Researcher: The target is a MarR family transcriptional regulator from Gleimia.

Target sequence: MAADLEHIEFVRDRAWQVFSEVSMRLSFMRNTKIKNELHLAPAEYEALTTLYLAEDGSMRMGVLADNMCFSPSRLSYVISGLIERNLVEKSISAKDGRGYIAQITDDGRRIWEQANAMERDLFRQHFLSLLSIADQEELSRIFAPLEEHLPALRDINHRF

Starting minibinder: MSEEHRREIEELIRRLRARVIEKLTAAGLSGEEVQDAANLFQKGAEAYDDAEDLEAFAPQFIFVVIMRFRNR

All structures and binding outcomes here are computed, not measured.

What is the predicted binding consequence of the binder replacements F57A, F63Y and M67V?

Modeller: Decline, and a large one. In the starting design, Phe57, Phe63 and Met67 rest against the target's Phe28, Trp16 and Gln17, respectively. The variant cannot be placed reliably, so its contacts are unknown. Lost packing is plausible, but no single replacement can be blamed. The starting design remains the current lead.

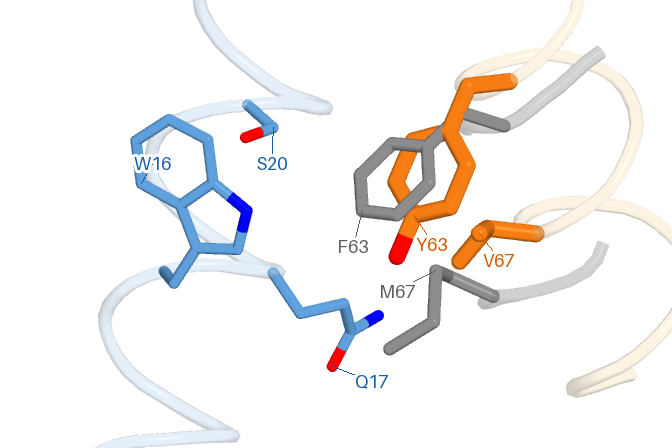
F63Y and M67V are overlaid on the earlier pose, with old side chains gray, new ones orange, and target Trp16, Gln17 and Ser20 blue. Each close-up shows one of several predicted models, with close polar atoms joined by dashes; the text follows the consensus of the predictions, so the two can differ.

Researcher: Which way does binding move with D50L and F57Y?

Modeller: Downward, by prediction, so neither is kept. Leucine cannot form binder Asp50's salt bridge to target Arg74, and tyrosine adds a hydroxyl to the ring that meets target Phe28. Either could hurt, though the new arrangement is uncertain.

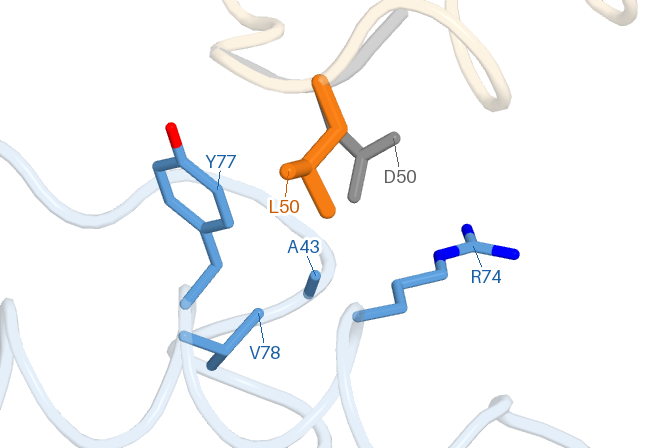
D50L is shown with target Ala43, Arg74, Tyr77 and Val78.

Researcher: Do E46A, D53N and R68E improve recognition of the target?

Modeller: No, predicted recognition worsens sharply. Binder Glu46 only grazes target Lys35, but Asp53 and Arg68 form salt bridges with the target's Arg74 and Glu21. No dependable complex emerges, perhaps because one pairing loses its charge and the other becomes repulsive.

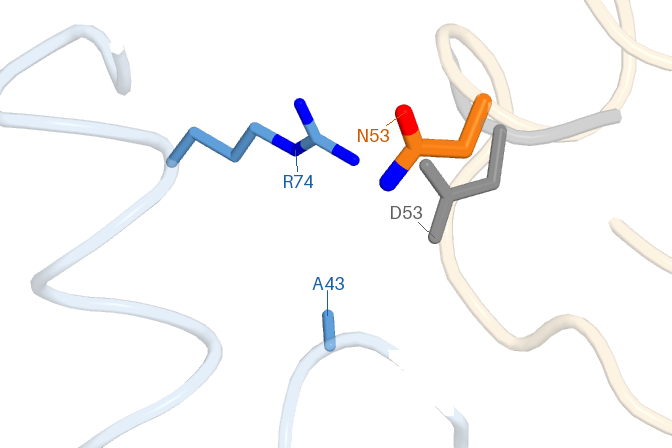
D53N is overlaid on the earlier pose beside target Ala43 and Arg74.

Researcher: If we introduce A47L and R68E, should we expect improvement?

Modeller: No, expect a steep decline. Ala47, on the binder's second helix, nestles against target Asn31, Thr32 and Lys35, where leucine may not fit. The charge facing target Glu21 is also reversed again. Without a trustworthy structure, both explanations are tentative.

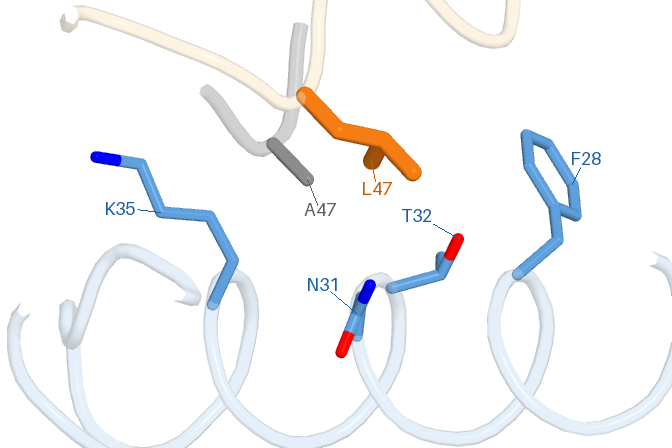
A47L is shown with target Phe28, Asn31, Thr32 and Lys35.

Researcher: How would you sum up the effect of Y48W and D49E?

Modeller: A large predicted decline. In the binder's loop, Tyr48 hydrogen-bonds to target Asn31 and leans on Pro42, while Asp49 pairs with target Lys35. The variant finds no clear placement. Tryptophan lacks tyrosine's hydroxyl and glutamate reaches farther than aspartate, so even these similar residues may upset the fit.

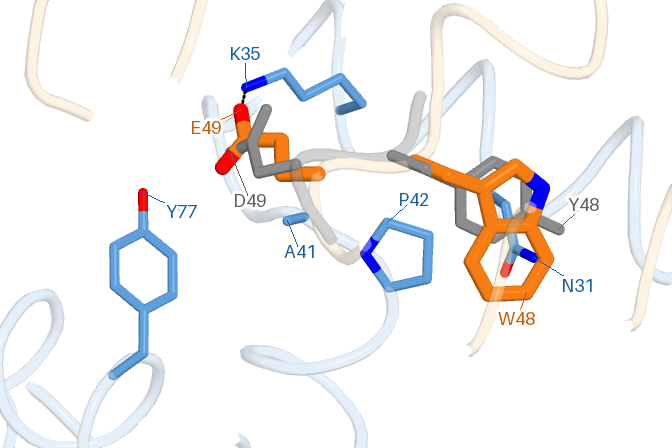
D49E and Y48W appear with target Asn31, Lys35, Ala41, Pro42 and Tyr77.

Researcher: In which direction do Y48I and D53T take binding?

Modeller: Far downward in the predictions. Isoleucine cannot hydrogen-bond through its side chain to target Asn31, and threonine offers no charge to target Arg74. Those losses may be why the binding geometry is unresolved. The starting design is still the current lead.

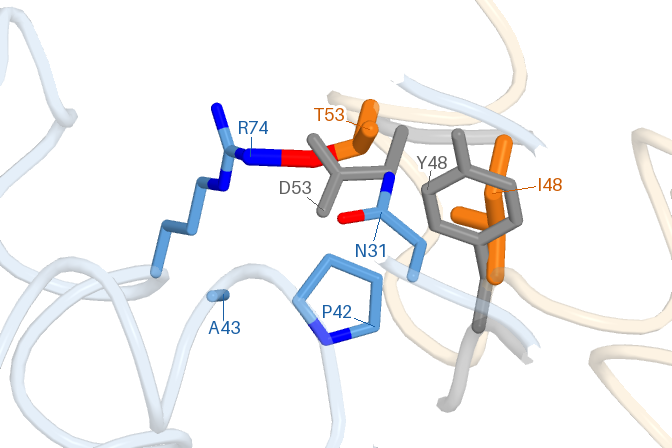
D53T and Y48I appear with target Asn31, Pro42, Ala43 and Arg74.

Researcher: Do E32R and N71L confer better recognition?

Modeller: Yes, predicted recognition improves, and this variant becomes the current lead. On the binder's third helix, Asn71 hardly reaches target Gln17, whereas leucine settles against it. Leucine may bury more surface, and it generally suits a helix better. Binder position 32 has no lasting target contact before or after, but an indirect contribution remains possible.

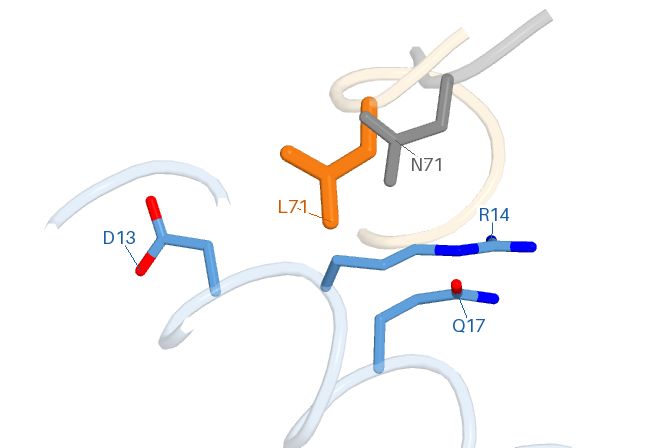
N71L is shown with target Asp13, Arg14 and Gln17.

Researcher: Should we expect a better binder if we add H5I and D49N?

Modeller: Yes, improvement is expected, and both carry forward. On the binder's first helix, Ile5 loses histidine's hydrogen bond to target Tyr77 but still lies against that residue. Binder Asn49 gives up the salt bridge to target Lys35, keeps its backbone hydrogen bond to Tyr77, contacts Ala41 and hydrogen-bonds to Glu44. Aspartate sits close to that same acidic Glu44, so relief of repulsion may contribute. Binder Asp50 also gains packing against target Arg74.

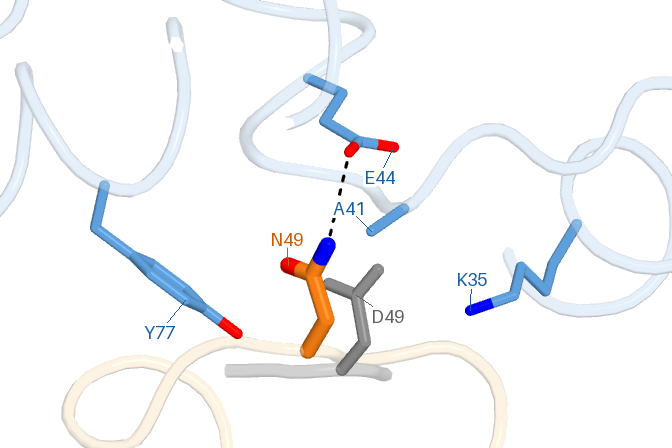
D49N is shown with target Lys35, Ala41, Glu44 and Tyr77.

Researcher: In brief, what follows from K43M and A47L?

Modeller: A severe decline in predicted binding, with no credible docked structure. Binder Lys43 lies along target Phe28, beside the close fit of binder Ala47. This second setback involving A47L suggests crowding, although that replacement has a partner both times.

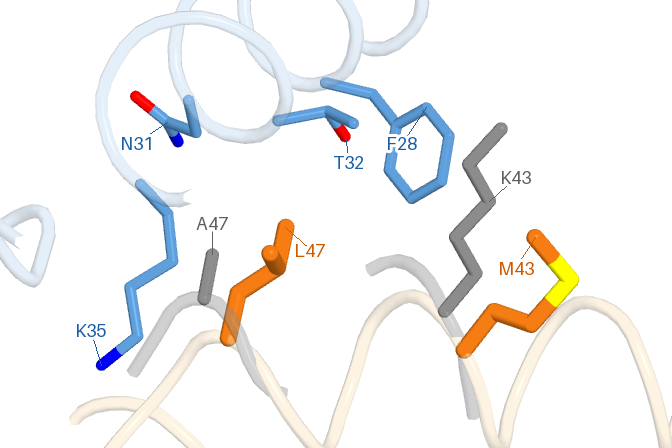
A47L and K43M appear with target Phe28, Asn31, Thr32 and Lys35.

Researcher: Does binding go up or down with E46R and E52K?

Modeller: Sharply down, as modelled. In the current lead, Glu52 touches target Arg74 and forms a salt bridge with it, while Glu46 skims target Lys35. The new contacts are uncertain, but both replacements would bring positive charge toward positive charge. Neither is kept.

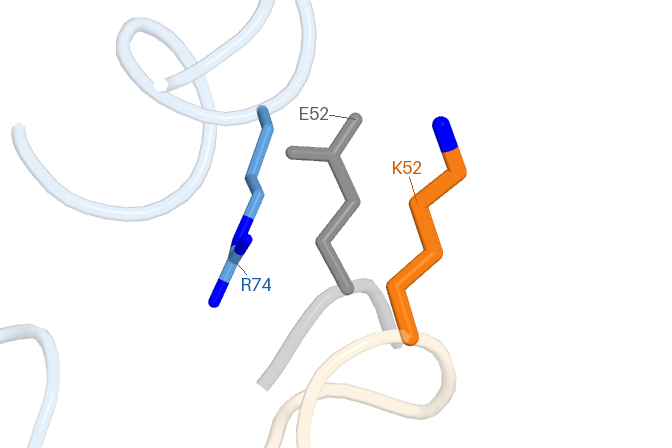
E52K is shown with target Arg74.

Researcher: Is the target recognized better with K23S and P59A?

Modeller: Yes, computed recognition improves, and both join the current lead. Neither binder position holds a target contact before or after, so their contacts do not explain the gain. Removing proline may steady the third helix, where binder Arg68 now packs against target Glu21, but the first-helix replacement K23S could also matter.

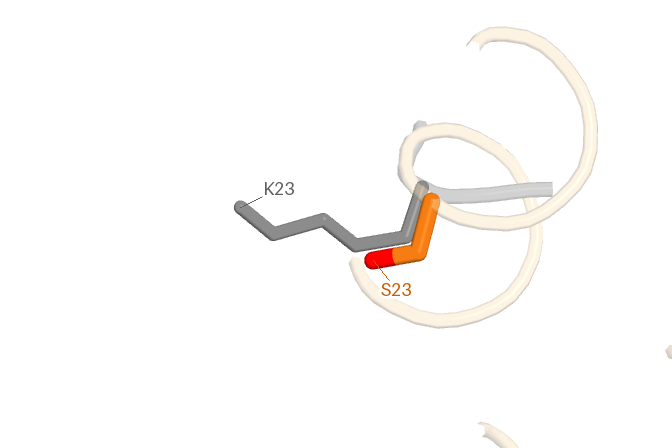
K23S is shown with no target residue near enough to draw.

Researcher: If we introduce E52L and M67F, should the binder improve?

Modeller: No, expect a decline. Binder Phe67 reaches target Asp13 and Trp16 as well as methionine's partner, Gln17. Binder Leu52 still touches target Arg74 but loses the salt bridge. That loss may outweigh the broader packing, or the ring itself may fit poorly. The current lead stands.

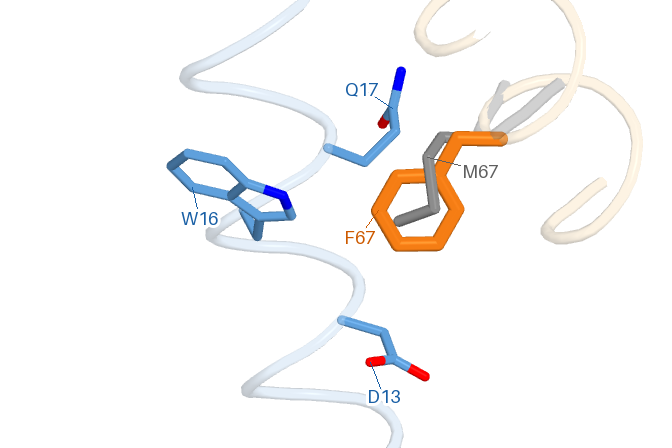
M67F is shown with target Asp13, Trp16 and Gln17.

Researcher: What word describes the effect of Y48P and D53F?

Modeller: Decline, predicted to be large. The variant has no convincing placement. Proline removes the side chain that meets target Asn31 and Pro42 and may distort the loop, while phenylalanine cannot form a salt bridge with target Arg74.

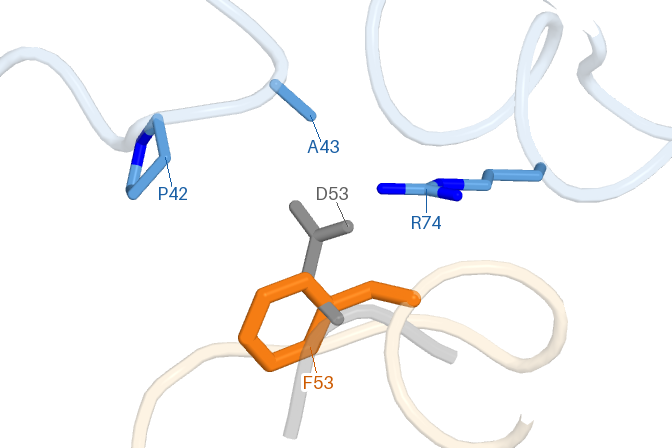
D53F is shown with target Pro42, Ala43 and Arg74.

Researcher: Which way do L40I and V64A shift binding?

Modeller: Steeply downward, by prediction. Binder Leu40 meets target Phe28, and binder Val64 sits among target Ser20, Glu21 and Met24. Moving a branch in one and shortening the other could loosen the packing, though the resulting structure is too uncertain to tell.

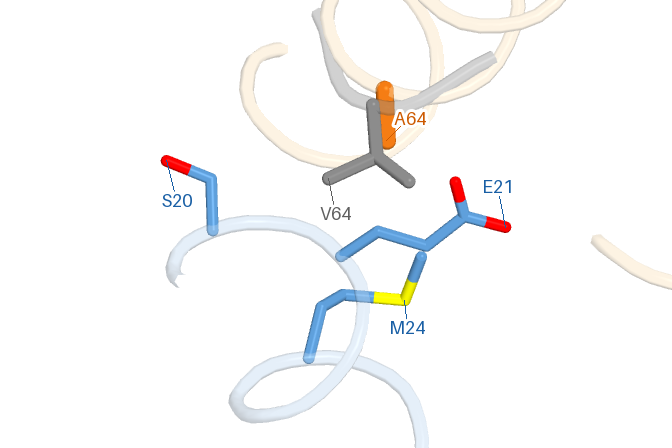
V64A is shown with target Ser20, Glu21 and Met24.

Researcher: Do K43P and L71I improve recognition?

Modeller: No, modelled recognition is much worse, so the current lead is unchanged. Proline could disrupt the binder's second helix beside target Phe28. Binder Leu71 now lies against target Phe10, Asp13 and Gln17, a fit that isoleucine may not reproduce. There is no reliable complex to distinguish these ideas.

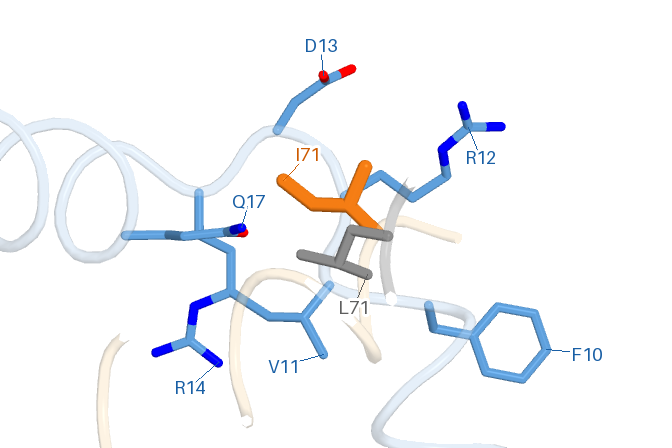
L71I is shown with target residues including Phe10, Asp13, Arg14 and Gln17.

Researcher: Should we expect improvement from F63N, I66V and R68K?

Modeller: Yes, improvement is expected, and all three are kept. Binder Phe63 touches target Ser20 beforehand, whereas Asn63 has no persistent contact, nor does position 66 in either form. Binder Lys68 preserves the salt bridge and packing with target Glu21 and adds packing against Gln17, though it remains near the target's positive Arg25. Binder Met67 gains contact with target Trp16. The helix may sit better, but the credit cannot be divided.

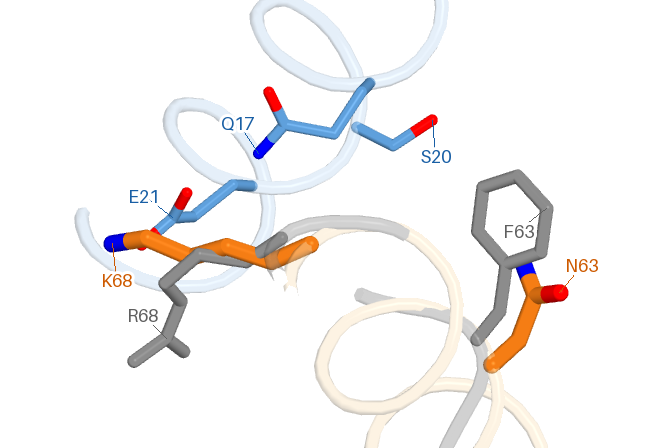
R68K and F63N appear with target Gln17, Ser20 and Glu21.

Researcher: Which design is best overall?

Modeller: This one, which is predicted to bind far better than the start. It carries H5I, K23S, E32R, D49N, P59A, F63N, I66V, R68K and N71L.

Final sequence: MSEEIRREIEELIRRLRARVIESLTAAGLSGREVQDAANLFQKGAEAYNDAEDLEAFAAQFINVVVMKFRLR

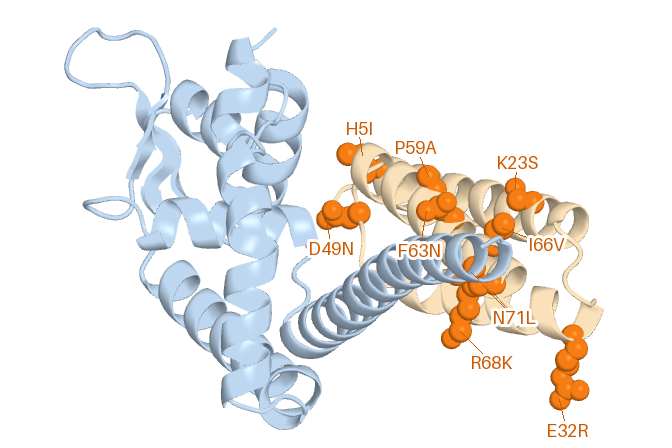
The final complex shows the target in pale blue and the binder in pale orange, with side chains that differ from the start as orange spheres.

Researcher: What does this target want from a binder?

Modeller: The predictions favor matched charges: acidic binder residues at 50, 52 and 53 around target Arg74, and a positive residue at 68 facing target Glu21. In the binder's loop, they favor Tyr48 against target Asn31 and Pro42, and a neutral hydrogen-bonding residue at 49 beside target Glu44.

They also favor closely fitted, mostly nonpolar packing. Binder Leu40 and Phe57 meet target Phe28, and the binder's small Ala47 fits against target Asn31, Thr32 and Lys35. Binder Gln60, Phe61 and Val64 gather around target Met24, binder Met67 and Leu71 cover the patch around target Gln17, and binder Ile5 rests on target Tyr77.

They disfavor removing or reversing the charges facing target Arg74 and Glu21 and, on the binder, enlarging Ala47, replacing Tyr48, shrinking Phe57 or Val64, or placing proline within a helix. Because every variant combines replacements, these preferences for individual positions remain inferences.